# Substitutions in a nanobody against proteasome assembly chaperone 3

Our target is human proteasome assembly chaperone 3: MEDTPLVISKQKTEVVCGVPTQVVCTAFSSHILVVVTQFGKMGTLVSLEPSSVASDVSKPVLTTKVLLGQDEPLIHVFAKNLVAFVSQEAGNRAVLLAVAVKDKSMEGLKALREVIRVCQVW

Our starting nanobody, numbered sequentially along its chain, is: EVQLVESGGGVVQPGRSLRLSCAASGFTLSDSLMHWVRQAPGKGLEWIGNIISSEFIFYNPSLKSLVTISRDDSTNTLYLQMNSLRAEDTAIYYCARTPLTFGGTIEESRLYWGKGTLVTVSS

Predicted structure:
Amino acid sequence: MEDTPLVISKQKTEVVCGVPTQVVCTAFSSHILVVVTQFGKMGTLVSLEPSSVASDVSKPVLTTKVLLGQDEPLIHVFAKNLVAFVSQEAGNRAVLLAVAVKDKSMEGLKALREVIRVCQVW
Amino acid sequence: EVQLVESGGGVVQPGRSLRLSCAASGFTLSDSLMHWVRQAPGKGLEWIGNIISSEFIFYNPSLKSLVTISRDDSTNTLYLQMNSLRAEDTAIYYCARTPLTFGGTIEESRLYWGKGTLVTVSS
């Protein structure tokens, strides 16, 4: 009989816009942890919380907070576009995103989303 | 070979502080993503926080003001300091490890877990 919890993590390193990028995803009961890092750096920590007041539970409103790092409007938009689908697919669990990427272009964003999707643990 | 042993739990009165330890063997803490996680009776796993390096420690926002994670690389020991404990902090507390790899393929792993240490906050 196992006395320890079973939690699975998936990770992959992919070259995104010419830069080796590591993605690690781990699912907990109330949160999905997503780490996206280049050069072994952690960058900015962003919390994405779905709103309980949304009238359409299939389209929750996400509130973002920068918990560590520089708080600027670009990081909020980038974080939502990068991992909102994670929260939605994971039954509206909150997402904790640690992200350290330099290139926040749409091309980079799309590539990063695909890596996160192949590391799905929800 | 990989082992995580939590200690420091017990019965404590509300409002007090407690420090939990996680002794690691079979790997070096600095090469892994380390977590503190808890499970209250009848509840799912609640993530408390994690640490990659002394400069990058991440906390569950709802717990940020109550907990501090640290580690001592010379003794390969992870710590969880908890302050102003409340009855709702009663849980089994686990440390856990996600090995970090840098491969081009998808790598799935189970987290490595300790057996946990019970903290009971009761007046």

Every structure and every effect on binding described here is a computer prediction, not a laboratory measurement.

Design 1. We begin with T98V in the binder's CDR3, where the threonine only grazes target strand residues S9, Q11 and V24. The T98V form is predicted to grip the target about as tightly as its parent, meaning the best design so far. The model cannot place this variant with confidence, but exchanging the hydroxyl for a methyl group seems to matter little on its own. The starting design remains the parent.

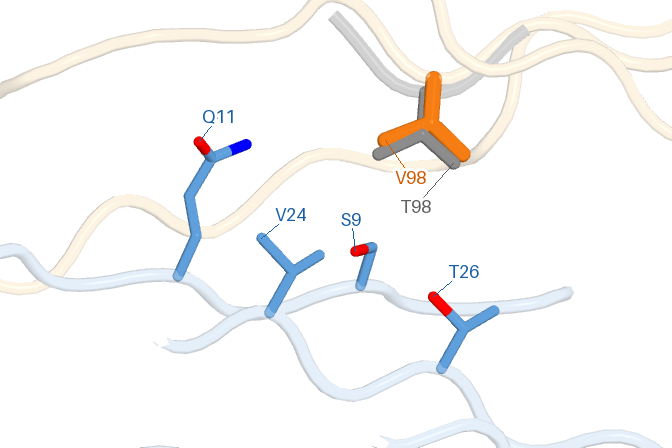
Binder substitution T98V, with the old side chain in gray, the new one in orange, and target S9, Q11, V24 and T26 in blue. In every panel, a dashed line is a polar contact in that particular model; the description keeps to bonds found in a majority of the models.

Design 2. T98N puts an amide at the same position, again in place of the threonine that brushes target S9, Q11 and V24. T98N is predicted to be unfavorable for binding, and the parent stays. We have no reliable structure to inspect. Threonine and valine both branch at the beta carbon while asparagine does not, so shape may matter here.

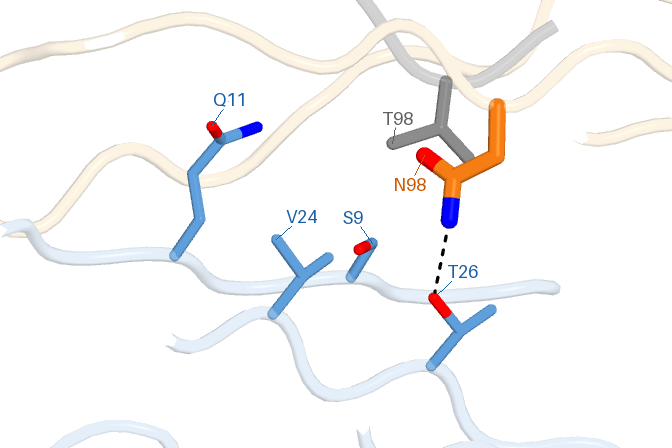
Binder substitution T98N beside target S9, Q11, V24 and T26.

Design 3. Now take F58A in CDR2 with T98L, T101D and E107T in CDR3. In the parent, F58 rests against target M42, L45, L68 and A98, and T98 makes its light contacts. Binder T101 hydrogen-bonds to target Q11 and Q22, and E107 pairs its backbone with that of Q11. Evaluated together, these substitutions give a looser predicted binder than the parent. Its placement is uncertain. Lost hydrophobic contact at position 58 is a plausible cause, but we cannot single out any substitution.

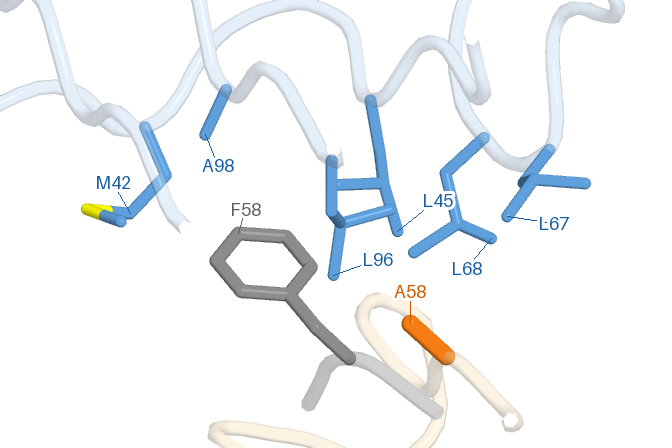
Binder substitution F58A with target M42, L45, L67, L68, L96 and A98.

Design 4. I106M changes a CDR3 isoleucine that leans on V118, in a target helix. Here's what I106M does to this binder: it lowers predicted affinity. No dependable pose emerges. Methionine is also hydrophobic, so perhaps this spot prefers a compact, branched side chain to a long, flexible one.

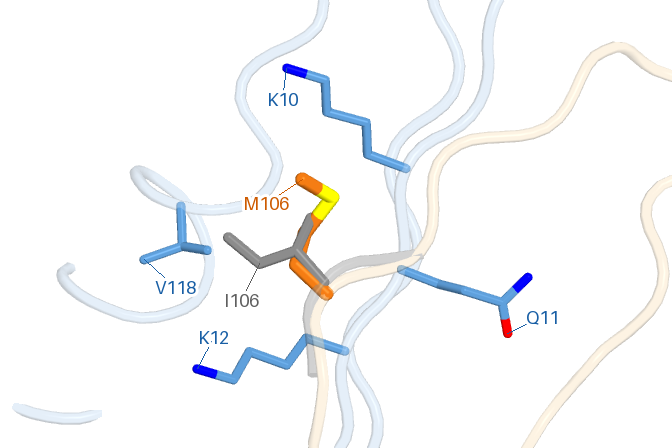
Binder substitution I106M near target K10, Q11, K12 and V118.

Design 5. Next comes F58A alone, removing the ring that lies against target M42, L45, L68 and A98. For this variant, the prediction is a probable loss of affinity, so the parent stands. The new contacts are unresolved, but a methyl group is presumably too small to cover this hydrophobic patch.

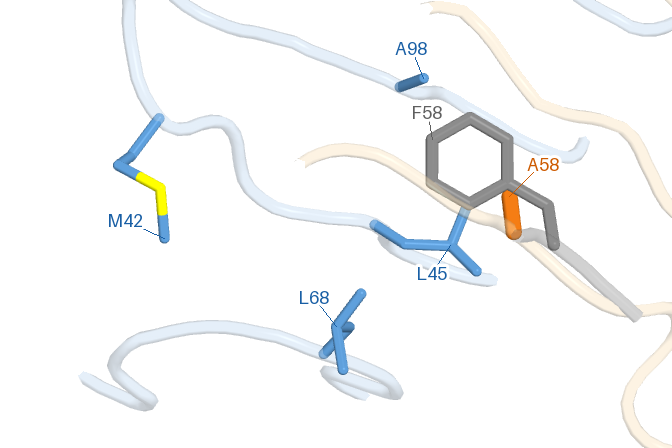
Binder substitution F58A facing target M42, L45, L68 and A98.

Design 6. Here F58I, at that same patch, joins G104R, E107Q and L111K in CDR3. Binder G104 skims target K12 and T13, and E107 has its backbone bond to Q11. Binder L111 pairs with the backbone of target V7 and lies against V7, S9 and T26. This form is predicted to hold the target less tightly, and it is set aside. Without a trustworthy pose we can only speculate: burying a lysine's charge could be costly, as could losing a flexible glycine.

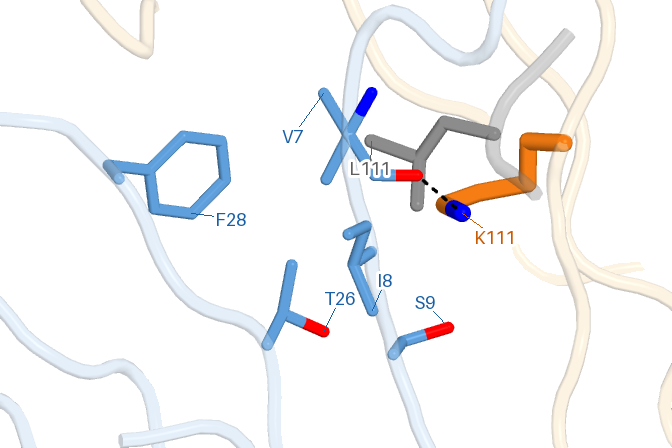
Binder substitution L111K with target V7, I8, S9, T26 and F28.

Design 7. Consider N50E in CDR2 with F102Y, G103Q and T105E in CDR3. Binder G103 shares a backbone hydrogen bond with target T13. The others make only glancing contact: N50 with target L33, F102 with T13 and Q22, and T105 with Q11 and K12. The combination is computed to be unfavorable for binding. The model offers no firm arrangement, though the loop may need a backbone shape at position 103 that glycine adopts most easily.

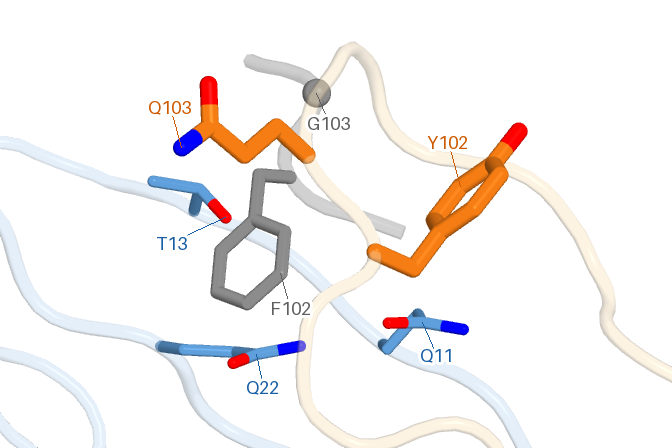
Binder substitutions F102Y and G103Q near target Q11, T13 and Q22.

Design 8. L100K, G103H, T105E and E107S all fall in CDR3. Binder L100 brushes target Q11, Q22 and V24, T105 brushes Q11 and K12, and G103 and E107 bond to the target backbone at T13 and Q11. When this set is evaluated, the result is a looser predicted binder, so our parent is still the starting design. Again the geometry is unsettled. Like design 7, this one replaces G103 and includes T105E, and we cannot separate those suspects.

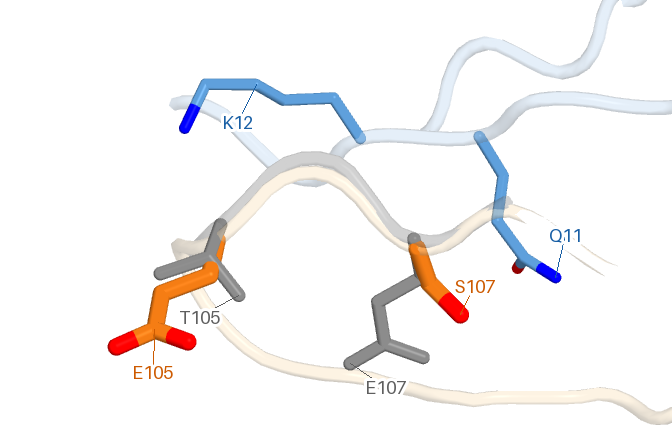
Binder substitutions E107S and T105E beside target Q11 and K12.

Design 9. T98V returns, now with I106V, E107V and S109T. Binder T98 grazes target S9, Q11 and V24, I106 touches V118, and binder E107 and S109 pair with the backbone of target Q11 and S9. Here's what these substitutions do: they raise predicted affinity, and this becomes the parent. The backbone pairing persists, and V106 reaches target K10 and K12 as well as V118. Elsewhere, binder G104 gains a hydrogen bond to target K12 and W47 meets target L33, while binder Y94 and W113 lose their packing against P5. Beta-branched residues favor extended strands, so the set may steady CDR3 along the target's strand.

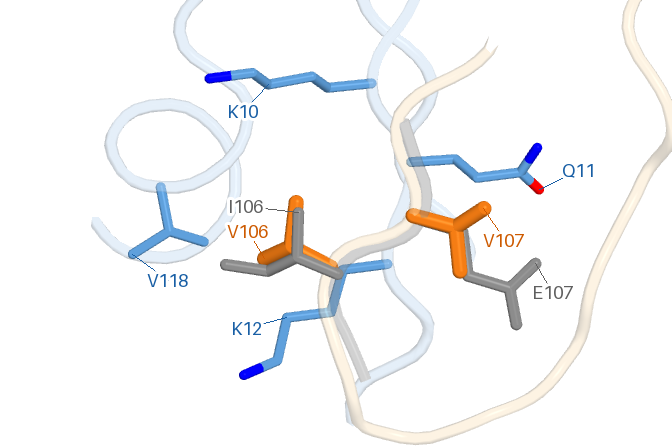
Binder substitutions I106V and E107V with target K10, Q11, K12 and V118.

Design 10. On this new parent we look at F58I alone, where the phenylalanine contacts target L45, L68 and A98. For this variant, the prediction is a large gain in affinity, and it is carried forward. The isoleucine sits against target strand residues L33 and L45. Binder H35 now meets target F28, and F56 picks up V35 and K41, although binder F102 leaves target F39. A smaller hydrophobic group may let its neighbors settle closer while still filling space that alanine would leave empty. Notice that design 6 also contained F58I, where its companions or the earlier parent may have hidden the benefit.

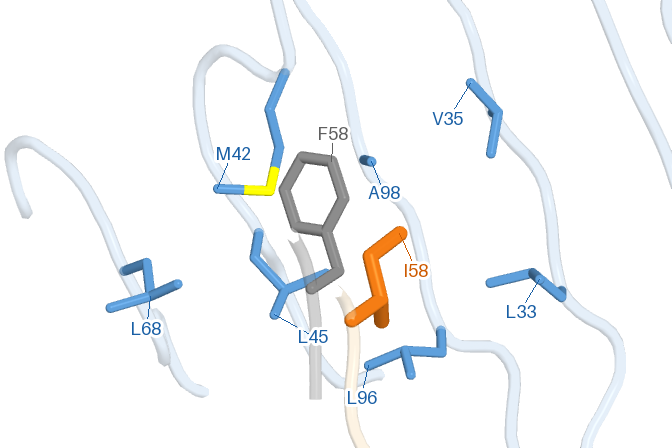
Binder substitution F58I among target L33, V35, M42, L45, L68, L96 and A98.

Design 11. Back in CDR3, we have L100Q, G103T, R110I and L111I. Binder L100 skims target Q11 and Q22, G103 bonds to T13, and R110 lies on L6. Binder L111 bonds to target V7 and touches V7 and I8. This form is predicted to grip far less tightly, and the parent is kept. There is no reliable pose to explain why. G103 is replaced once more, and adding beta branching is apparently no general recipe.

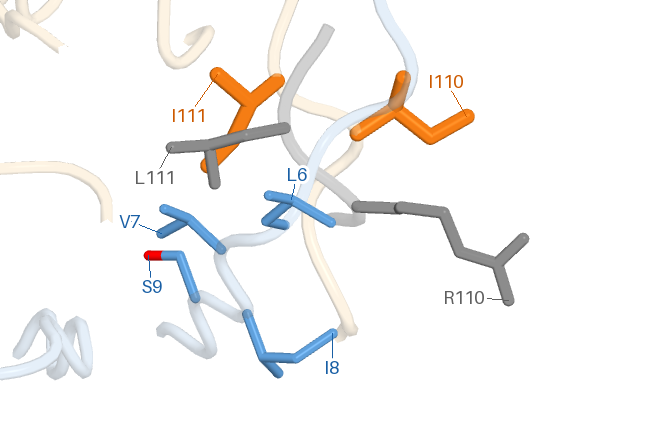
Binder substitutions L111I and R110I along target L6, V7, I8 and S9.

Design 12. F56L, I58A, E108V and L111A each shorten a side chain. In CDR2, F56 covers target V35, G40, K41, M42 and A98, and I58 covers L33 and L45. In CDR3, E108 touches target I8 and K10, and L111 touches V7 and I8. The set is predicted to be strongly unfavorable for binding and is dropped. Of those target partners, L56 keeps only A98, A58 only L45, V108 only K10 and A111 only V7. Some contacts appear elsewhere, including a hydrogen bond from binder E55 to target K41, but they seem not to repay the thinner packing.

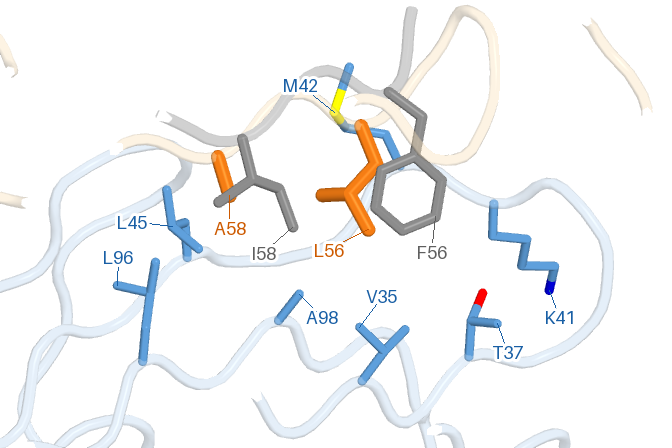
Binder substitutions F56L and I58A with target V35, T37, K41, M42, L45, L96 and A98.

Design 13. L33Y, I52L, E55D and T101N span all three CDRs. Binder L33 grazes target V24, I52 has no consistent partner, and E55 grazes M42. Binder T101 rests on target Q11 and hydrogen-bonds to Q11 and Q22. Evaluated as a group, they give a tighter predicted binder, which becomes the parent. Y33 hydrogen-bonds to target Q22 and presses against V24, while L52 and D55 merely brush the target. N101 keeps the backbone-mediated bonds but loses threonine's additional bond to Q11, and binder F56 lets go of target A98. Tyrosine's reach and hydroxyl offer a likely explanation, though no design isolates it.

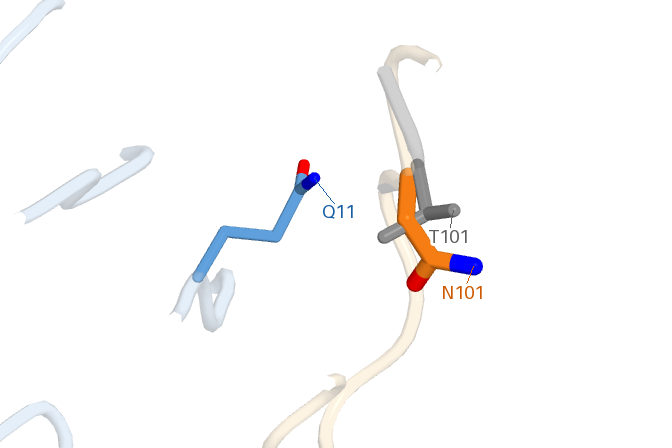
Binder substitution T101N beside target Q11.

Design 14. Now take D55I, V106Y, T109L and L111Y. Binder D55 skims target M42, and V106 contacts K10, K12 and V118. Binder T109 and L111 pair with the backbone of target S9 and V7. Here's what this set does: it sharply lowers predicted affinity, so the parent stays. Yet the backbone bonds survive, L109 touches target Q11, and Y111 spreads over V7, I8, S9, T26 and F28, hydrogen-bonding to T26. Meanwhile Y106 loses target K12, and binder Y33, F56 and I58 lose target V24, V35 and L33, respectively. The added bulk may shift the binder away from its other contacts.

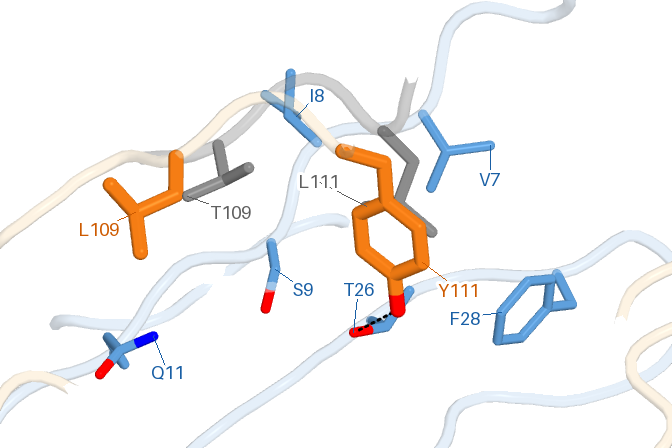
Binder substitutions L111Y and T109L with target V7, I8, S9, Q11, T26 and F28.

The best overall is design 13, predicted to bind far better than the start. It carries L33Y, I52L, E55D, F58I, T98V, T101N, I106V, E107V and S109T.

Its sequence is: EVQLVESGGGVVQPGRSLRLSCAASGFTLSDSYMHWVRQAPGKGLEWIGNILSSDFIIYNPSLKSLVTISRDDSTNTLYLQMNSLRAEDTAIYYCARVPLNFGGTVVETRLYWGKGTLVTVSS

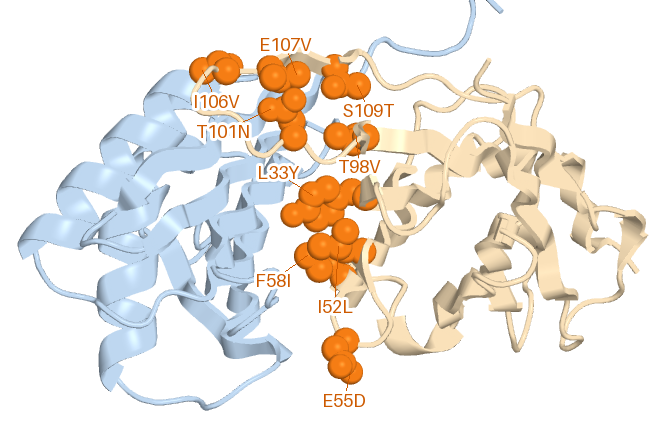
The final complex, with the target in pale blue, the binder in pale orange, and side chains that differ from the start as orange spheres.

So what does this target want? The predictions favor a CDR3 that runs along target residues 7 to 13, pairing backbones through binder positions 103, 107, 109 and 111. They favor compact, beta-branched residues at 106, 107 and 109, at least as a group alongside V98. They also favor keeping G103 and L111, although those were only ever replaced in combination with other substitutions.

Across the target's hydrophobic face, the clearest predicted preference is isoleucine at binder position 58, against target L33 and L45. The binder's aromatic F56 and framework W47 cover the surrounding surface, and its Y33 reaches target Q22 and V24. The predictions argue against asparagine at 98, methionine at 106 and probably alanine at 58. They also discourage trimming several packing residues at once, or loading the CDR3 strand with bulky side chains, even when those make new contacts of their own.